# Tuning a nanobody against a GNAT family acetyltransferase

The starting design was a 121-residue nanobody that sat against the β-strands of a GNAT family acetyltransferase from Bacillales. All structures and binding effects described here were computed rather than measured.

Target sequence: MWPDRELDYIKLKDDEMGQHYGLFVSDQLVSVISLFIENNEAQFRKFATLAGQQGQGYGSQLLSYTIQQAKQAGVQRIYCNARTEKTGFYSKFGLLPTGDSFVRGGKSYVIMERVYAASSSTSHHDSSSEA

Starting nanobody: QVQLVETGGGLVQPGGSLRLSCAASGFDISENWTGWARQVPGKGLEWVSYITDEGTTIYQDSVKGRFTISRDNAKSTVYLQMNSLKPEDTAVYYCATTVFSESGDSFTRSWGQGTQVTVSS

A model of the two together, with the target as the first chain:
Amino acid sequence: MWPDRELDYIKLKDDEMGQHYGLFVSDQLVSVISLFIENNEAQFRKFATLAGQQGQGYGSQLLSYTIQQAKQAGVQRIYCNARTEKTGFYSKFGLLPTGDSFVRGGKSYVIMERVYAASSSTSHHDSSSEA
Amino acid sequence: QVQLVETGGGLVQPGGSLRLSCAASGFDISENWTGWARQVPGKGLEWVSYITDEGTTIYQDSVKGRFTISRDNAKSTVYLQMNSLKPEDTAVYYCATTVFSESGDSFTRSWGQGTQVTVSS
């Protein structure tokens, strides 16, 4: 018999302001995320995976878990500041780029969001304004 | 260069108390996570407690109600108050940190050299 690695989602805080989650694999912290809920919107921040453990699906598992927690809290919008080369990753979770972008530390970011309101169409960003 | 130095270990009787200190340098403990893990004889390394950048404390179930993590940001020091100690708490205790990268999608972990806690019964 060989042991499987156990996955534990640890909710570090259950105050009404926000929630911080860690994913543990065999008692080792491998991924973290912070979820902040205000005005029926949730923002992800500090979404990170332990160096050398990226590409194992741990970040995706933790993000999916965290999105579900936000939905259970009744938010109407979930968003994050995403590196522009990461938009494909976040799109798998239903987040779409907005028209809001910025540069920080020489790196490009776009705000990506998922809106649960039925009439919103945020997938249509016109790149012609880039001139 | 991250450095973590643990002090406060020792020999204590069951039911006793110890306070561990972790002096940190090379990073800002108020912007990162810092905490404790332990190497229990015959078991692997296991996490004990962390304090987050926002000051939220988390504990492994086996130490909840007995251990308290705290920090002093001005002294760059993290503490673990251990009360009601049991023989199964015997371990080498390591200060550990989670230092987030500037680019935002990874972190690194660093360890101190460890301090021995022995609870004899």
């Amino acid at each position: 018999m060989w042991p499987d690695r156990e996955l534990d989602y640890i909710k570090l805080k259950d105050d009404e302001m926000g929630q911080h989650y860690g994913l543990f694999v065999s008692d080792q912290l491998v991924s973290v995320i912070s979820l902040f809920i205000e005005n029926n919107e949730a923002q992800f921040r500090k979404f990170a995976t332990l160096a050398g453990q990226q590409g194992q699906g741990y970040g995706s598992q933790l993000l999916s878990y965290t999105i579900q927690q936000a939905k259970q809290a009744g938010v109407q919008r979930i968003y994050c500041n995403a590196r522009t080369e990461k938009t494909g990753f976040y799109s798998k979770f239903g987040l779409l780029p907005t028209g809001d972008s910025f540069v920080r530390g020489g790196k490009s970011y776009v705000i990506m969001e998922r809106v649960y309101a039925a009439s919103s169409s945020t997938s249509h960003h016109d790149s012609s304004s880039e001139a | 260069q991250v450095q973590l130095v643990e002090t406060g270990g020792g020999l204590v009787q069951p039911g006793g108390s110890l306070r561990l200190s972790c002096a940190a340098s090379g990073f800002d403990i108020s912007e990162n996570w810092t905490g404790w893990a332990r190497q229990v004889p015959g078991k692997g390394l296991e996490w004990v407690s962390y304090i987050t950048d926002e000051g939220t404390t988390i504990y492994q179930d086996s130490v909840k109600g007995r251990f308290t993590i705290s920090r002093d940001n001005a002294k760059s020091t993290v503490y673990l108050q251990m009360n009601s100690l049991k023989p199964e708490d015997t371990a080498v205790y390591y200060c550990a940190t989670t230092v987030f990268s500037e680019s935002g999608d990874s972190f690194t972990r660093s360890w101190g050299q460890g301090t021995q806690v022995t609870v004899s019964s």

Residues are numbered sequentially along each chain, not by an antibody scheme. In the nanobody's CDR3, F107 lay against target L29, V30, V32, A48, T49 and L50, with F100 nearby, and the backbones of D105 and F107 hydrogen-bonded to the target's backbone. W33 in CDR1 and I58 in CDR2 met target L12, while framework W47 rested on target F24 and D27. Salt bridges joined nanobody D53 and D105 to target K46 and K86, respectively.

Each trial applied mutations to the best nanobody so far, called the template, and was judged against it.

## Trial 1: W33Y, G104V, T108I

W33Y shrank an aromatic side chain that lay on target L12, L29 and V32. G104V and T108I changed residues that only grazed the target, the first at F47 and A48, the second at A51.

The variant ranked far lower and had no reliable binding pose. Tyrosine may have covered the hydrophobic patch less fully than tryptophan, or branched valine may have strained CDR3.

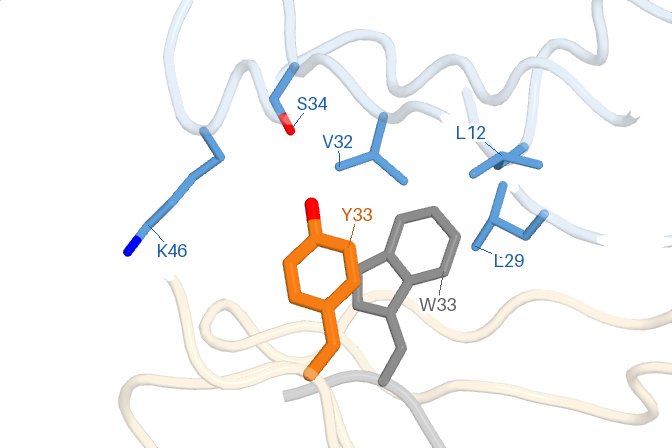
W33Y is shown with the old side chain in gray, the new one in orange, and target L12, L29, V32, S34 and K46 in blue. Throughout, dashed lines are the polar contacts of just the one model drawn; the text counts only contacts that most of the models share.

## Trial 2: E31D, E54D, F100S, F107L

F100S removed a ring from target V32 and A48, and F107L removed another from the broader patch around target V30 and L50. E54D shortened a side chain touching target F36, while E31D changed one with no consistent contact.

The set was predicted to destabilize the complex greatly, and the nanobody could not be placed with confidence. Losing two neighbouring rings probably stripped away much of the buried hydrophobic surface.

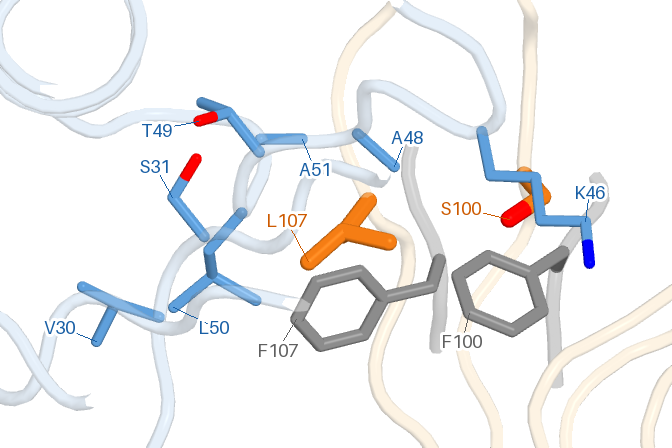
F107L and F100S appear with target V30, S31, K46, A48, T49, L50 and A51.

## Trial 3: T52D, F100I

T52D put a charge at a CDR2 position that had no steady partner. F100I exchanged the ring on target V32 and A48 for a branched aliphatic group.

This pair was far inferior by the score, with an uncertain pose. Hydrophobicity alone may not suffice at position 100, although a carboxylate near the interface could also have been costly.

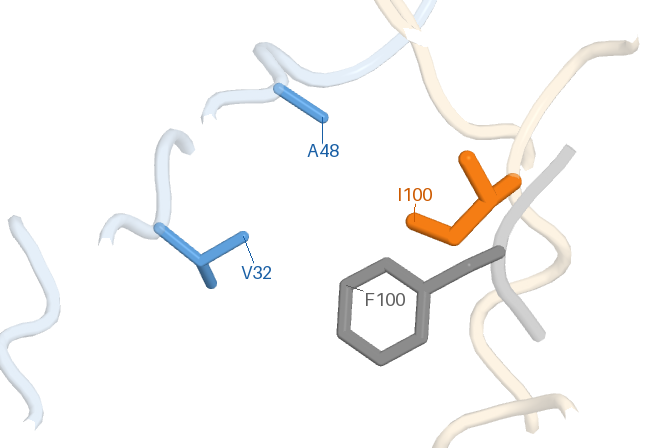
F100I is drawn beside target V32 and A48.

## Trial 4: G104P, D105E, R109E

G104P stiffened the loop where it brushed target F47 and A48. D105E lengthened the residue bonded to target T49 and K86. R109E reversed the charge of a residue that touched target L50 and hydrogen-bonded to the backbone of target L29.

The result ranked lower, and no dependable contacts emerged. Proline might have distorted the adjacent backbone pairing, but its effect could not be separated from the others.

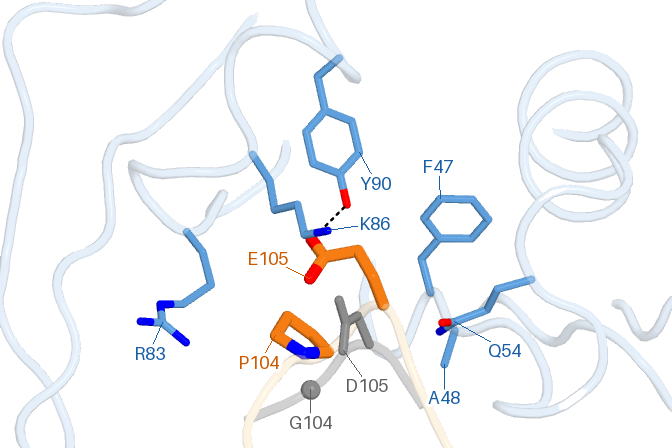
D105E and G104P are shown near target F47, A48, Q54, R83, K86 and Y90.

## Trial 5: S103Y, D105N, F107R, R109K

S103Y enlarged a residue just reaching target R83 and K107, and D105N neutralized the partner of target K86. F107R brought a charge to the patch around target V32, while R109K altered the contact with target L29 and L50.

A large destabilization was predicted, and the binding geometry was unresolved. Arginine at 107 was a likely cause, since a charged group gives up water on burial and gets little back from nonpolar neighbours.

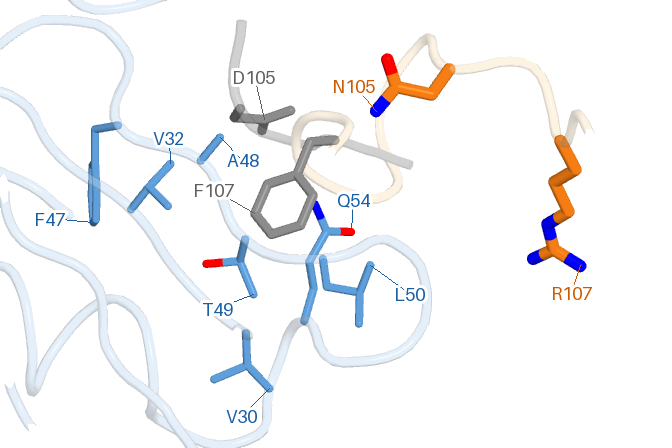
F107R and D105N are laid onto the template's pose, with target V30, V32, F47, A48, T49 and L50.

## Trial 6: T56S, S103W

T56S removed a methyl group from a residue resting on target K13. S103W placed a large ring where serine had skimmed target R83 and K107.

The variant ranked higher and became the template. S56 hydrogen-bonded to target D15 and H20 and lay against the histidine, while W103 settled on target R83. Serine may have had more freedom to orient its hydroxyl, and tryptophan's broad face suits an arginine. Either could have supplied the gain.

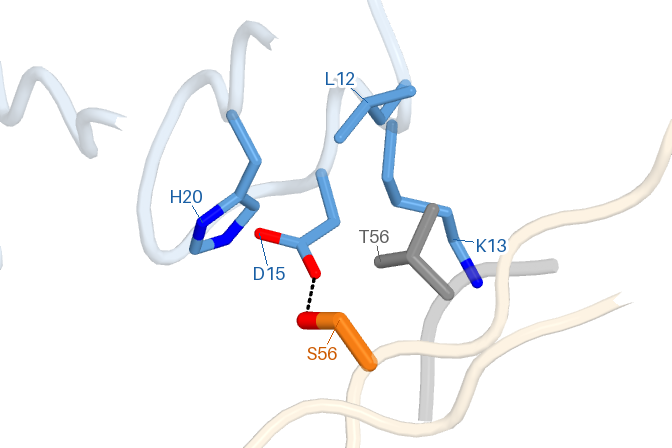
T56S appears among target L12, K13, D15 and H20.

## Trial 7: S56T, F107Q

S56T reverted the serine bonded to target D15 and H20. F107Q put an amide in place of the ring lying on target V30, V32, A48, T49 and L50.

By the score this design was far inferior, and it lacked a trustworthy pose. Polar glutamine probably matched the hydrophobic patch poorly, and the reversion may have added to the loss.

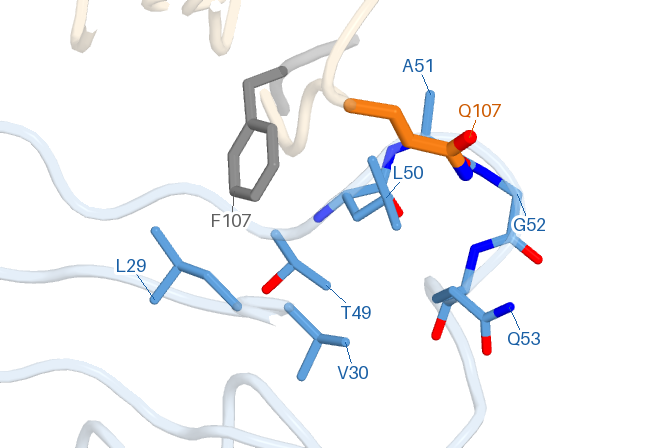
F107Q is overlaid on the template's pose near target L29, V30, T49, L50 and A51.

## Trial 8: F100M, D105Q

F100M substituted a flexible chain for the ring on target V32 and A48. D105Q removed the charge from a residue that salt-bridged target K86 and hydrogen-bonded to target T49 and Q54.

The pair ranked far below the template, without a credible placement. Serine, isoleucine and methionine at 100 had now all accompanied large losses, suggesting a need for the flat ring, though none was tested alone.

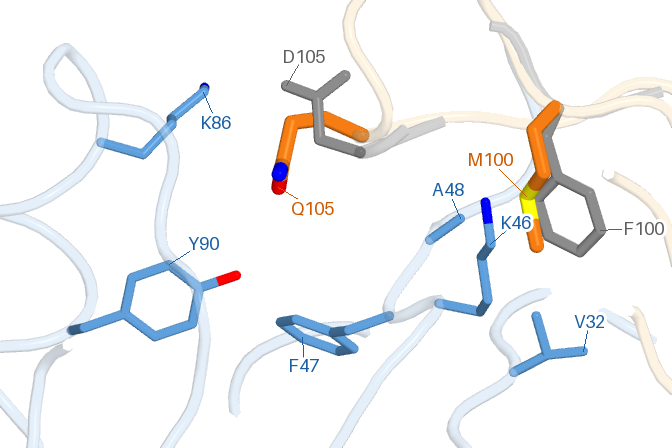
D105Q and F100M are drawn with target V32, K46, F47, A48, K86 and Y90.

## Trial 9: T98L, G104D, R109Q

T98L enlarged a residue that hardly reached target L29, and G104D added an acid near target F47 and A48. R109Q replaced the arginine contacting target L50 and the backbone of target L29.

These mutations were predicted to stabilize the complex and were carried forward. L98 packed against target L29, Q109 kept target L50 without the hydrogen bond, and D104 had no steady partner. Nanobody S106 and F107 gained contacts with target A51 and S31, respectively, while W33 lost target L29 and L45 lost a hydrogen bond to target Q28. Closer hydrophobic packing by CDR3 plausibly outweighed those losses.

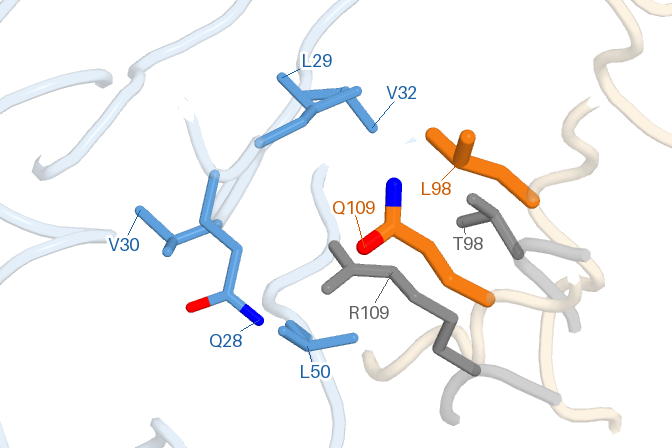
R109Q and T98L are shown with target Q28, L29, V30, V32 and L50.

## Trial 10: E54D, T57K, I58L, S106T

In CDR2, E54D shortened a residue that touched target F36 and salt-bridged target R45. T57K and I58L changed residues that by now only brushed target K13 and I10, respectively. In CDR3, S106T added a methyl group beside target A51.

The combination was superior by the score and became the template. L58 lay against target L12, D14 and H20, T106 reached target Q54 as well as A51, and W47 gained target L12. D54 kept target F36 but lost the salt bridge, and K57 stayed peripheral. A better fit at 58 and 106 seemed the likeliest explanation.

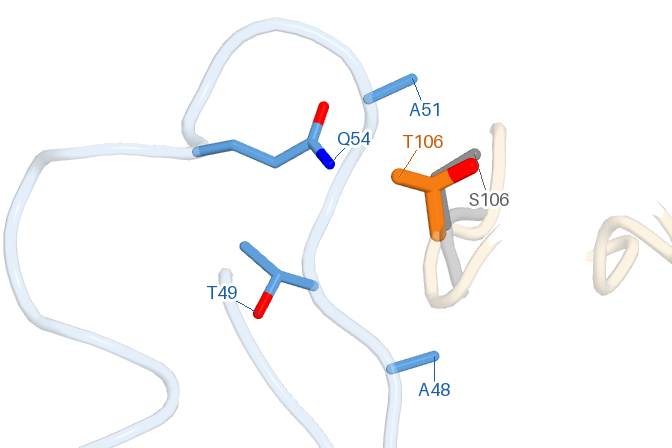
S106T appears beside target A48, T49, A51 and Q54.

## Trial 11: E31D, L98F, T108E

E31D shortened a residue linked to target K46 by a backbone hydrogen bond. L98F enlarged the leucine on target L29, and T108E added a charge at the fringe of target L50 and A51.

The variant ranked far lower. F98 touched target L29 and V32, E108 lay on target A51, and D31 only grazed target K46. These contacts did not readily explain so large a drop. Crowding at 98, an acid against nonpolar surface and the lost hydrogen bond were all possible causes.

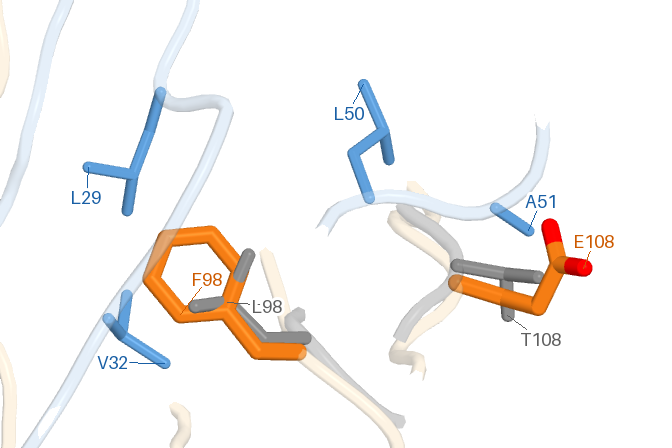
L98F and T108E are drawn against target L29, V32, L50 and A51.

## Trial 12: S56A, T106E

S56A deleted the hydroxyl of a serine then hydrogen-bonded to target D14 and H20. T106E introduced an acid where threonine met target A51 and Q54.

This design was inferior by the score. A56 still touched target H20 but made neither bond. E106 kept both neighbours and hydrogen-bonded to target Q54. Elsewhere, D54 gained a salt bridge to target R45 and E102 lost its bond to target K107. The new polar contacts apparently did not repay those given up.

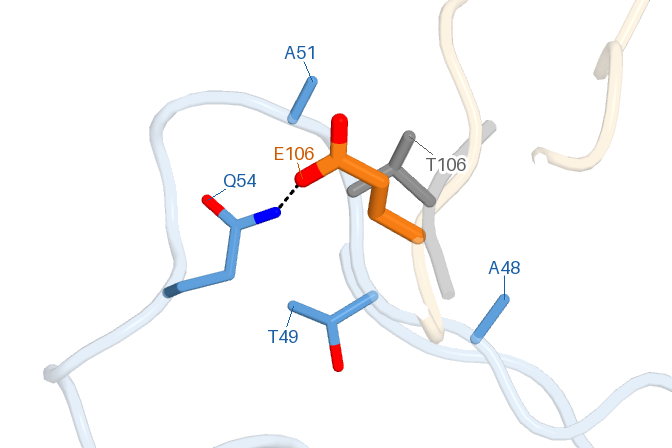
T106E is shown with target A48, T49, A51 and Q54.

## Trial 13: K57P, F107Q

K57P constrained the backbone at a position in light contact with target K13 and D14. F107Q replaced the ring spanning target L29 to V32 and A48 to L50.

The mutations were predicted to be strongly destabilizing, and the pose was uncertain. Glutamine at 107 had now fared badly with two different companions, which pointed to the missing ring, although proline could also have disturbed CDR2.

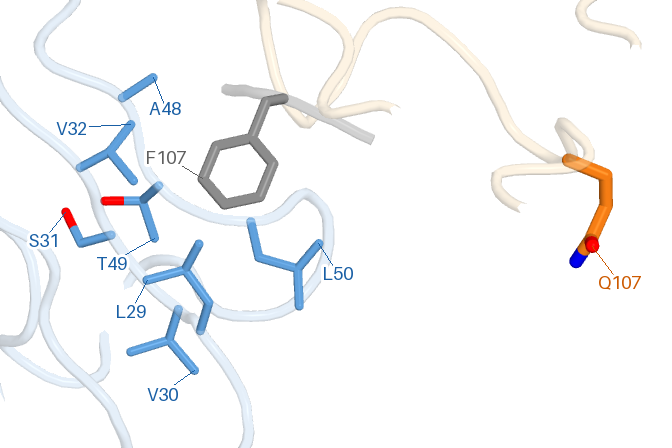
F107Q is superimposed on the template's pose, with target L29 to V32 and A48 to L50.

## Trial 14: D53N, L98E, D105Y, F107W

D53N neutralized a residue against target K46, and L98E charged one against target L29. D105Y added bulk at the backbone pairing with target T49, while F107W enlarged the ring between target V32 and L50.

The design ranked much lower and gave no reliable complex. Tryptophan may have been too large, but glutamate facing a leucine was also suspect, so the trial said little about any single position.

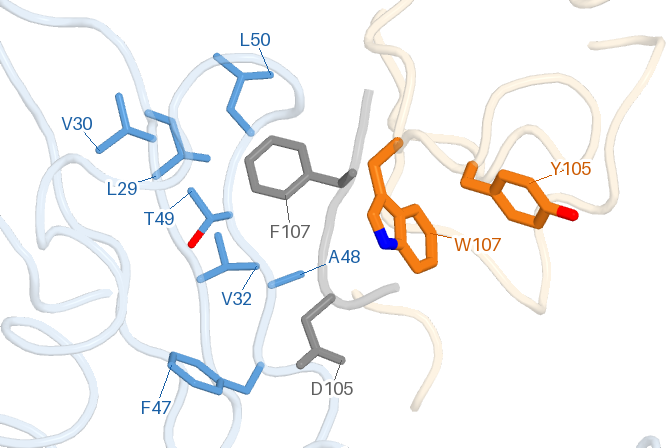
F107W and D105Y are laid onto the template's pose among target L29, V30, V32 and F47 to L50.

## Trial 15: G55R, F107L

G55R added a long basic side chain at a position without steady contact. F107L reduced the residue covering target L29 to V32 and A48 to L50.

The variant was far inferior by the score. L107 kept the backbone hydrogen bonds to target T49 and A51 but no longer reached target L29, V30 or S31. R55 scarcely met target D15, and D105 regained its salt bridge to target K86. Leucine seemed too small to span both strands fully, though a cost from losing glycine could not be excluded.

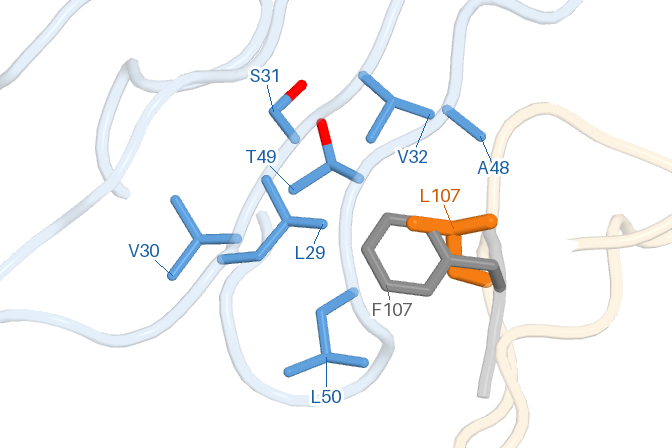
F107L appears with target L29 to V32 and A48 to L50.

## Trial 16: G55A, E102D, D104E, D105S

G55A changed a residue with no regular partner, and E102D shortened one joined to target K107 by a backbone hydrogen bond. D104E lengthened an acid grazing target R83, and D105S trimmed the residue paired with the backbone of target T49.

The set ranked higher and became the template. D102 formed a salt bridge with target K46, and S105 preserved the backbone pairing. A55 remained out of steady contact and E104 stayed marginal. The unchanged W103 now packed against target R83, E85 and Y109, so the mutations may have helped partly by repositioning a neighbour.

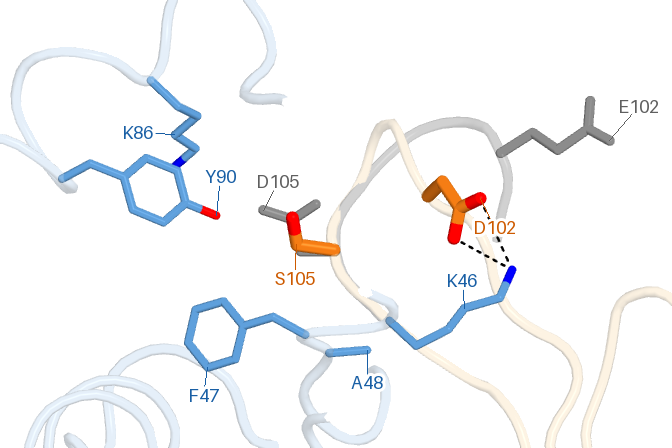
D105S and E102D are shown near target K46, F47, A48, K86 and Y90.

## Trial 17: K57T, L98T, D102H, F107N

K57T changed a residue skimming target K13, and L98T shrank one lying on target L29 and V32. D102H removed the acid paired with target K46. F107N put a small amide on the patch around target V32 and L50.

A large loss of complex stability was predicted, no convincing pose emerged, and the template was kept. Giving up two hydrophobic side chains and a charge pair together was probably too costly.

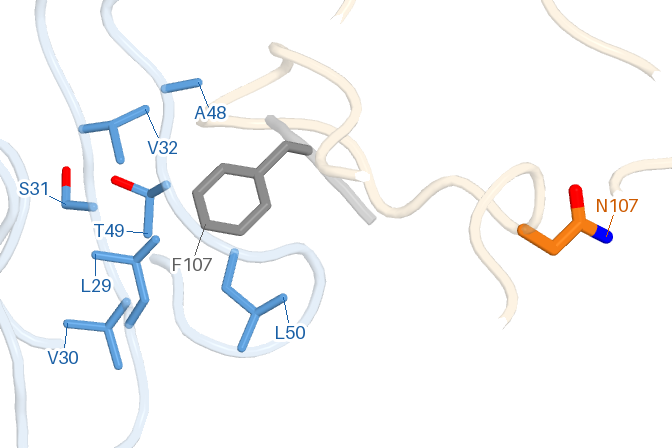
F107N is overlaid on the template's pose beside target L29 to V32 and A48 to L50.

## The resulting design

The best design came from trial 16 and ranked far higher than the start, with a confidently predicted interface. It carried E54D, G55A, T56S, T57K, I58L, T98L, E102D, S103W, G104E, D105S, S106T and R109Q.

Final nanobody: QVQLVETGGGLVQPGGSLRLSCAASGFDISENWTGWARQVPGKGLEWVSYITDDASKLYQDSVKGRFTISRDNAKSTVYLQMNSLKPEDTAVYYCATLVFSDWESTFTQSWGQGTQVTVSS

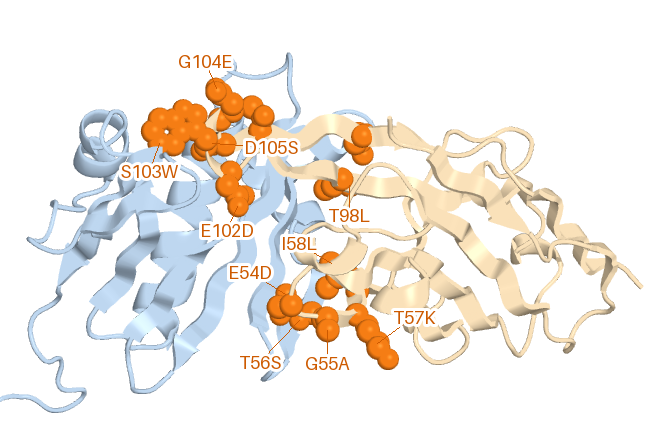
The whole final complex shows the target in pale blue and the nanobody in pale orange, with side chains that differ from the start as orange spheres.

## What this target wants from a binder

Because mutations always came in groups, preferences at single positions are inferences. Most consistently, the predictions favored hydrophobic cover over target L29 to V32 and A48 to L50, supplied by nanobody F107, F100 and L98. Every variant that replaced one of these three ranked far lower. They also favored keeping the backbone pairing of nanobody positions 105 and 107 with target T49 and A51. Serine sufficed at 105, so the salt bridge to target K86 appeared dispensable.

Around that core, the predictions favored tryptophan at 103 against target R83 and Y109, a short acid at 102 facing target K46, and threonine at 106 beside target A51 and Q54. Near target L12 and H20, they favored leucine at 58 and a small hydroxyl-bearing serine at 56, with nanobody W33 and W47 retained.

The predictions disfavored polar or charged side chains on the hydrophobic patch, and even nonpolar substitutes of a different size or shape. Designs with proline at 57 or 104 also ranked lower, though their other mutations could account for that.